Side chains and strand pairing in a minibinder against an aldolase-like domain

The target, a class II aldolase/adducin N-terminal domain-containing protein from leotiomyceta: MSRPANAAGFQIHGVLHKLYPHVNAACHTHSKYGKAWSTFAKPLDMINQDVTMFHNEAQAVYPEFGGVVLEEEESHRLGNSLGPNGKLLILRNHGLLTVGQTVDEAAYLFTLAEKSCEIQLQVDAAAAGGLEKKIIEPDAAAYTFKMTSDPEALYHEFQPDYEAELELSNGGFLR

The starting binder, 63 residues long: MRLDVRAYLEDGKLVITIDGREAAVLDAEDQDIEITIPDPENGEVNVVTLEDGEVTVDIYPLQ

A model of the two together, with the target as the first chain:
Amino acid sequence: MSRPANAAGFQIHGVLHKLYPHVNAACHTHSKYGKAWSTFAKPLDMINQDVTMFHNEAQAVYPEFGGVVLEEEESHRLGNSLGPNGKLLILRNHGLLTVGQTVDEAAYLFTLAEKSCEIQLQVDAAAAGGLEKKIIEPDAAAYTFKMTSDPEALYHEFQPDYEAELELSNGGFLR
Amino acid sequence: MRLDVRAYLEDGKLVITIDGREAAVLDAEDQDIEITIPDPENGEVNVVTLEDGEVTVDIYPLQ
């Protein structure tokens, strides 16, 4: 059974691209673990290196659920909740929305977010049974996020000899 | 020139191509997925939908 484009998928993208011109793809899903995690209206914890991709402003929670008929206005609220640096929006009681500059990025972020939701749920279940969660400290999570989510930052921070390899390198001290 | 967005299932994966080039590959097993890919130069948005094991690509006006 095919359904017409869901207003959430169609309307959200129009609004997102207008608000954030760098967003060129969106992946919206009613995936098993994303849907399950969305019922808590909480961001993902920084429990491993992979999930740090969603550190701080990279993830957000849309805390409303109403099945609203005014789709354009809800799309603006969703866009504002995501924010200019957002990559993942957790839609309370609904699912996940990921965005990217390319369709490959949006799809990758969804796969990562879904797996992160599964792991989060398993970790929280174990914690309810008495095991202690160790959350990655904010400074470490921020650093990991910077080094894994922004290739230009990585190239600028850790390629001191890139320009030197071109023609100006005279055997300087390697870092 | 209008983006040529196509999608299909292969070996449990959703494969999306744009202008004949692989643009994304996702795990398709037991998932419902909707991916939007705007074509602003043509005032359109492509919507790839995977639902109940069926893949469709629909084109809508970009609002």

The site combines a target strand (Asn24 to His30) with helical surfaces bearing Phe10, His13, Val103, Ala107 and Phe110. The binder's fourth strand pairs with that strand, while its other strands lean against the helices. All structures and binding outcomes here are computed, not measured. Each trial makes a substitution in the incumbent, the best binder so far.

1. Problem: Would Glu51Gly be a step backward for this binder? Solution: No, the prediction is more like standing still. Neither glutamate nor glycine at this fifth-strand position keeps a lasting hold on the target, so little seems to be at stake. The starting binder remains the incumbent.

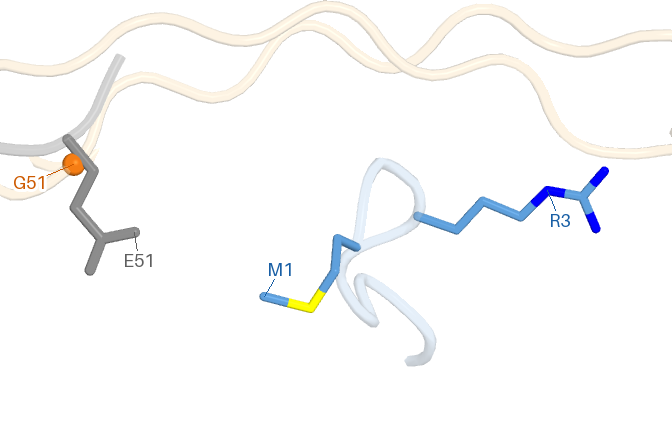
Glu51Gly near target Met1 and Arg3, with the old side chain gray, the new one orange and target residues blue. Throughout, dashed lines are the polar contacts of just the one model drawn; some don't hold up in repeat predictions, and the text doesn't count them.

2. Problem: Hypothetically, would Glu54Gly make binding worse or better? Solution: Neither, as modelled. This sixth-strand position has no persistent partner on the target with or without its acidic side chain. The incumbent stays.

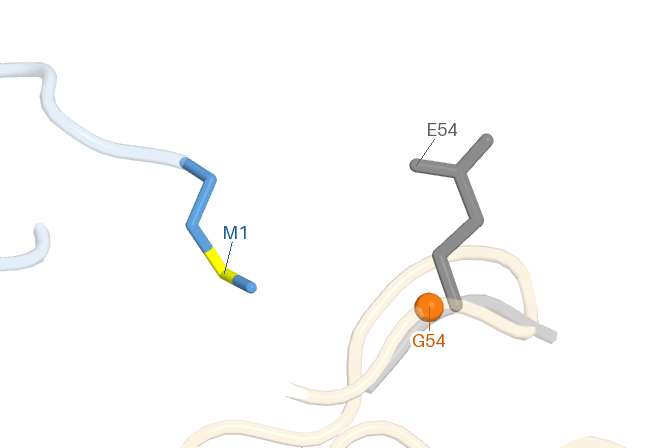
Glu54Gly near target Met1.

3. Problem: What is the net effect of Gln31Ile? Solution: A predicted gain in binding. In the loop before the fourth strand, glutamine rests against target Phe110; isoleucine keeps that contact and adds Thr29 and Ser31. A branched hydrocarbon probably suits this spot beside an aromatic ring better than a polar amide. Binder Glu34 also gains a hydrogen bond to the backbone of target Gly9. The substitution is carried forward.

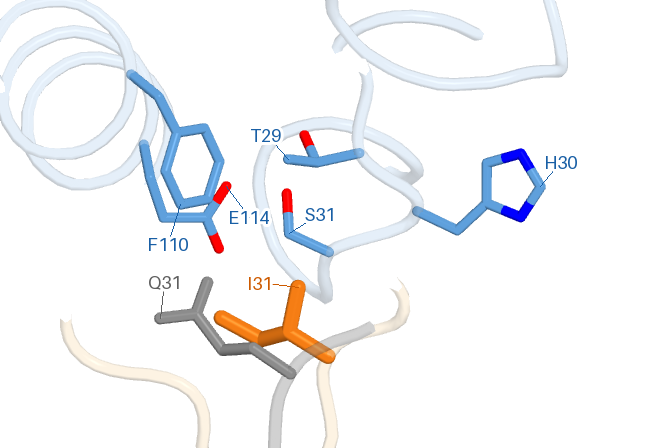
Gln31Ile with target Thr29, His30, Ser31, Phe110 and Glu114.

4. Problem: Would Pro61Lys be a step backward? Solution: Yes, predicted binding worsens sharply. Both residues only graze target Phe10 from the sixth strand, but the binder settles differently, with its Ile33 now meeting target Cys27 and Phe110. Local contacts do not explain the loss; proline's rigid ring may help hold the binder's shape. The incumbent stays.

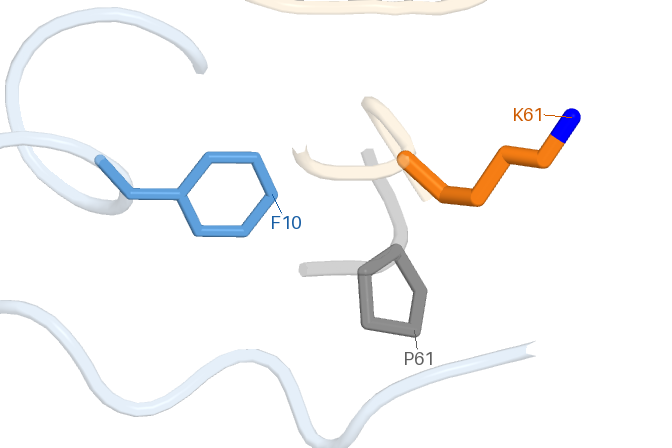
Pro61Lys beside target Phe10.

5. Problem: Would Gly43Asn make binding worse or better? Solution: Worse, by prediction. Neither residue engages the target from this fifth-strand position. Elsewhere, binder Ile31 leaves target Ser31, binder Glu34 loses its bond to Gly9, and binder Ile33 trades Thr29 for Cys27 and Phe110. Binder Asp32 gains a backbone hydrogen bond to target Thr29. Perhaps glycine permits a local geometry that asparagine disturbs. The incumbent stays.

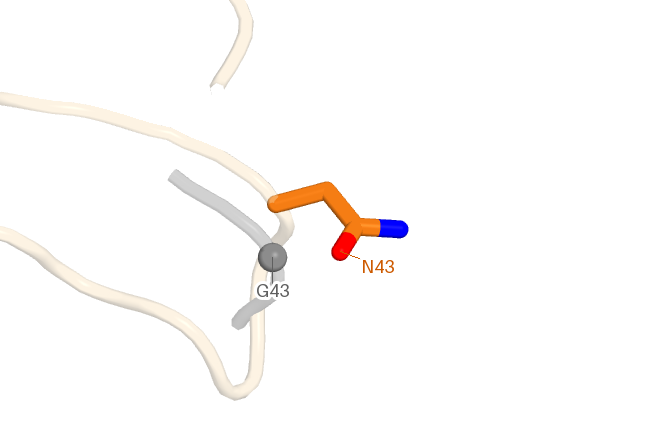
Gly43Asn, with no target residue close enough to draw.

6. Problem: What is the net effect of Pro38Leu? Solution: A net gain in computed binding. At the end of the fourth strand, proline touches target His13 and Asn24. Leucine touches His17 and Asn24, and forms a backbone hydrogen bond with Asn24. Proline has no amide hydrogen to donate, so replacing it plausibly extends the strand pairing. The gain comes despite losses elsewhere, including binder Ala23's backbone bond with target Asp104. Leu38 joins the incumbent.

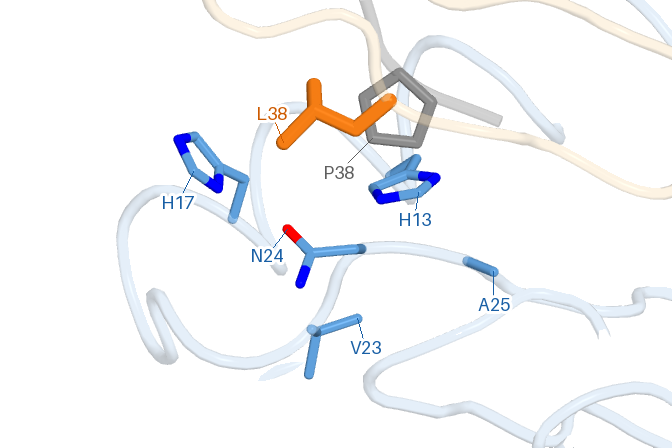
Pro38Leu with target His13, His17, Val23, Asn24 and Ala25.

7. Problem: Would Asp32Glu be a step backward? Solution: No, a predicted step forward. At the other end of the fourth strand, aspartate only brushes target Thr29, His30 and Ser31. Glutamate lies against His30 and hydrogen-bonds to it, and their backbones pair too. The extra methylene probably gives the carboxylate the reach it needs. Binder Leu26 and Ile31 also recover contacts, and Glu32 is kept.

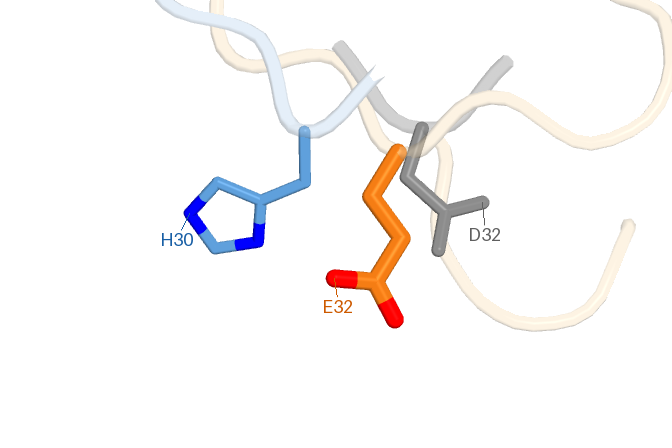
Asp32Glu beside target His30.

8. Problem: Would Leu38Val make binding worse or better? Solution: Neither, in the model. Valine preserves the contacts with target His17 and Asn24, including the backbone bond, and adds His13. This supports the inference that the backbone amide matters more here than the exact hydrophobic shape. The incumbent keeps leucine.

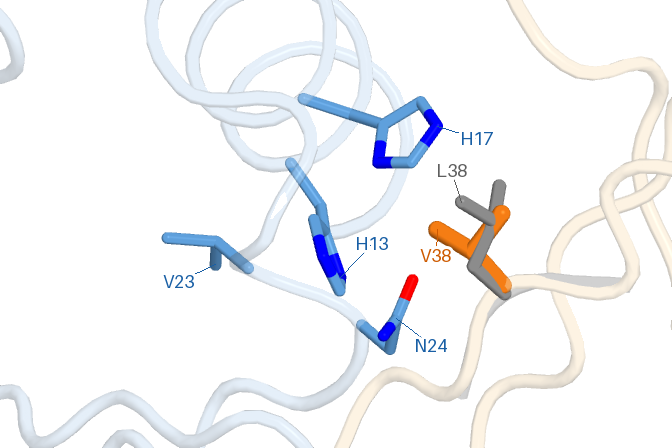
Leu38Val with target His13, His17, Val23 and Asn24.

9. Problem: What is the net effect of Glu34Trp? Solution: No appreciable effect is predicted. Within the paired strand, tryptophan gives up glutamate's hydrogen bond to the backbone of target Gly9 and spreads over Ala5, His28 and His30. Backbone pairing with His28 survives. The ring's added surface may offset the lost polar bond. Glu34 stays.

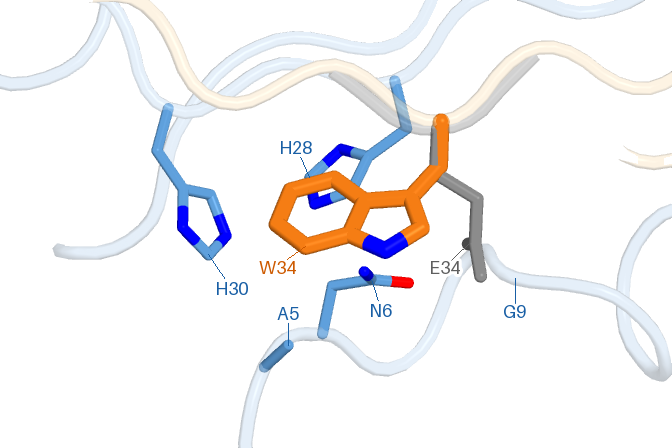
Glu34Trp with target Ala5, Asn6, Gly9, His28 and His30.

10. Problem: Would Ala24Leu be a step backward? Solution: Yes, modelled binding worsens. On the third strand, alanine touches target Val103, and leucine reaches Ala107 as well. However, binder Leu26 loses target Ala107 and Phe110, and binder Ile31 loses Thr29. The bulkier side chain seems to prop its neighbours away from the target. Ala24 stays.

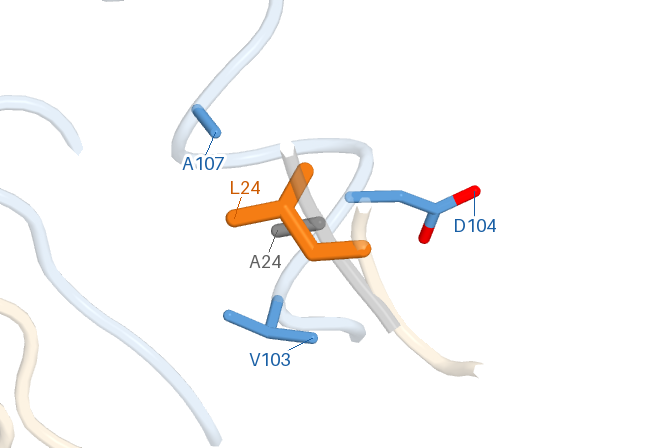
Ala24Leu with target Val103, Asp104 and Ala107.

11. Problem: Would Tyr60Leu make binding worse or better? Solution: Neither is predicted. Leucine rests against target Phe10 from the sixth strand, as tyrosine does, suggesting that this contact needs no aromatic partner. The incumbent stays.

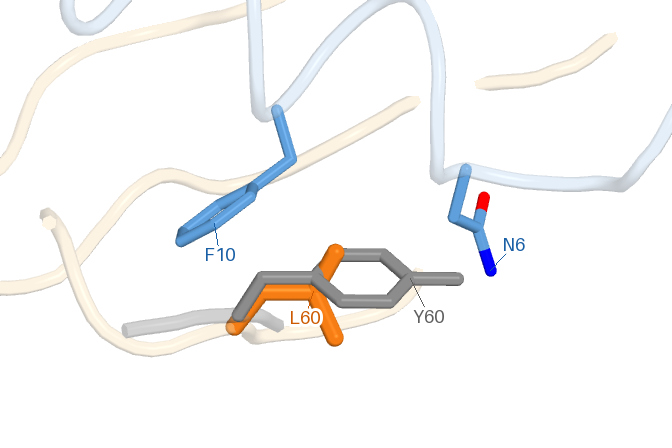
Tyr60Leu with target Asn6 and Phe10.

12. Problem: What is the net effect of Val45Ile? Solution: Essentially none on computed binding. Isoleucine keeps valine's contact with target Phe10 and extends to His13, while binder position 45 remains branched and well suited to its place in the fifth strand. The extra touch apparently adds little. Val45 stays.

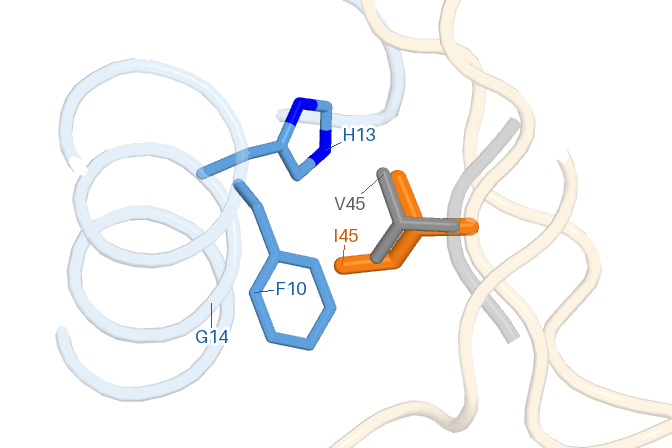
Val45Ile with target Phe10, His13 and Gly14.

13. Problem: Would Leu26Glu be a step backward? Solution: Yes, binding is expected to weaken. Leucine on the third strand covers target Ala107 and Phe110, whereas glutamate finds no stable partner. This nonpolar patch probably cannot repay the cost of stripping water from a carboxylate. Binder Ala24 also loses target Val103, which binder Ile18 and Ala23 now touch. Leu26 stays.

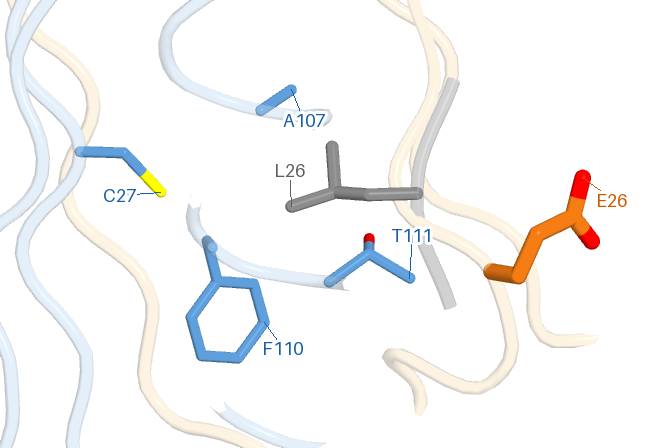
Leu26Glu with target Cys27, Ala107, Phe110 and Thr111.

14. Problem: Would Ile35Met make binding worse or better? Solution: Neither, by prediction. From the paired strand, isoleucine meets target Cys27; the longer methionine also reaches Val103, Ala106 and Ala107. Its flexibility may cancel the benefit, though the contacts alone do not explain the tie. Ile35 stays.

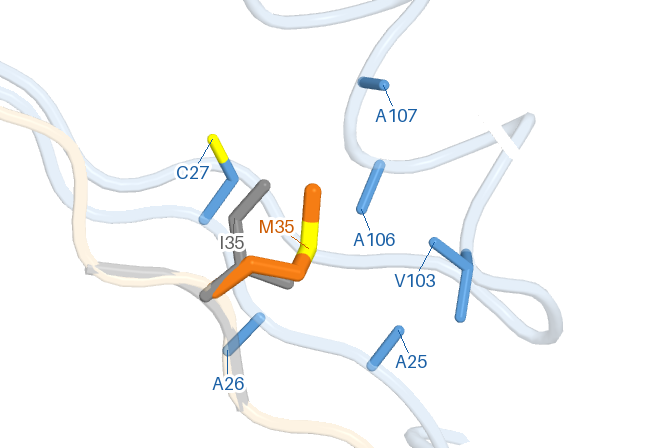
Ile35Met with target Ala25, Ala26, Cys27, Val103, Ala106 and Ala107.

15. Problem: What is the net effect of Tyr60Glu? Solution: The model shows no real change. Glutamate still touches target Phe10, plausibly through its methylenes, with the charge left in water. The incumbent keeps tyrosine.

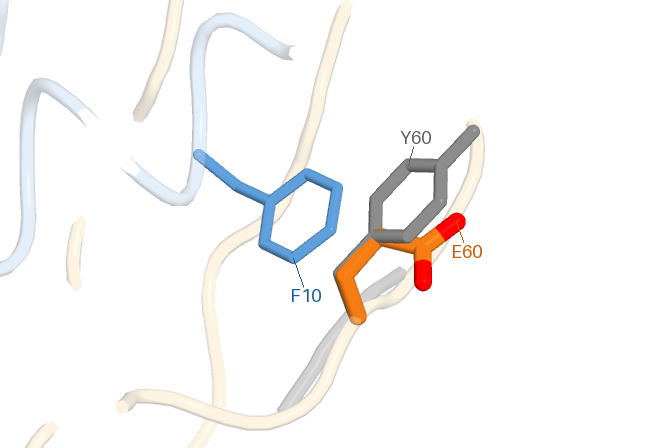
Tyr60Glu beside target Phe10.

16. Problem: Would Thr36Val be a step backward? Solution: Yes, predicted binding worsens. In the paired strand, threonine touches target Gly9 and His13 and hydrogen-bonds to His13. Valine retains the His13 contact and backbone pairing with target Ala26, but loses Gly9 and the bond to His13. Since the two side chains are nearly the same shape, the missing hydroxyl is the likely cause. Thr36 stays.

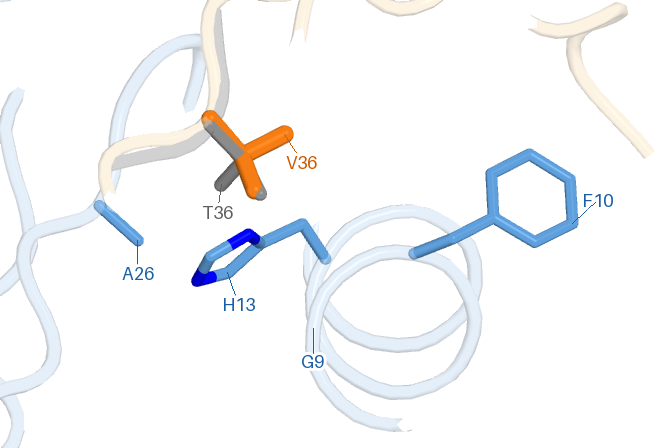
Thr36Val with target Gly9, Phe10, His13 and Ala26.

17. Problem: Would Tyr60Lys make binding worse or better? Solution: Neither, as computed. Lysine maintains the contact with target Phe10, although binder Gln63 loses its own. With leucine and both charges tolerated, binder position 60 seems fairly indifferent to chemistry. The incumbent stays.

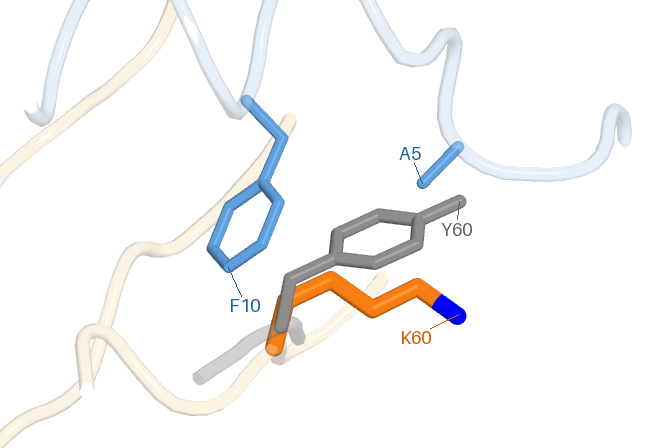
Tyr60Lys with target Ala5 and Phe10.

The best design carries Gln31Ile, Pro38Leu and Asp32Glu. Its modelled interface is confident, and it is predicted to bind far better than the start.

The final binder: MRLDVRAYLEDGKLVITIDGREAAVLDAEDIEIEITILDPENGEVNVVTLEDGEVTVDIYPLQ

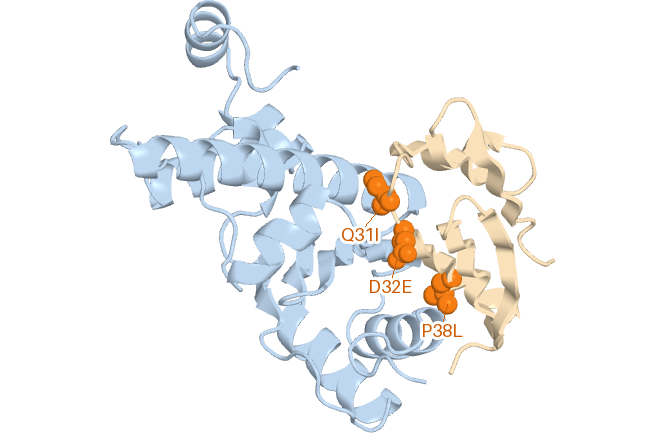
The final complex, with the target pale blue, the binder pale orange and side chains that differ from the start as orange spheres.

The predictions favor a binder strand paired along the target's edge, with binder positions 32, 34, 36 and 38 bonding to the backbones of target His30, His28, Ala26 and Asn24. Along that strand they favor glutamate at 32, a threonine hydroxyl at 36 for target His13, and leucine or valine over proline at 38. On the target's nonpolar patch around Val103, Ala107 and Phe110, they favor a small residue at binder position 24, with hydrophobic leucine at 26 and isoleucine at 31.

The models allow more latitude at binder positions 34, 35, 45, 51, 54 and 60, where the substitutions tried make little difference even when they add contacts. They argue against bulk at 24, an acidic side chain at 26 and losing the hydroxyl at 36, and for preserving binder Gly43 and Pro61, which appear to support the fit indirectly.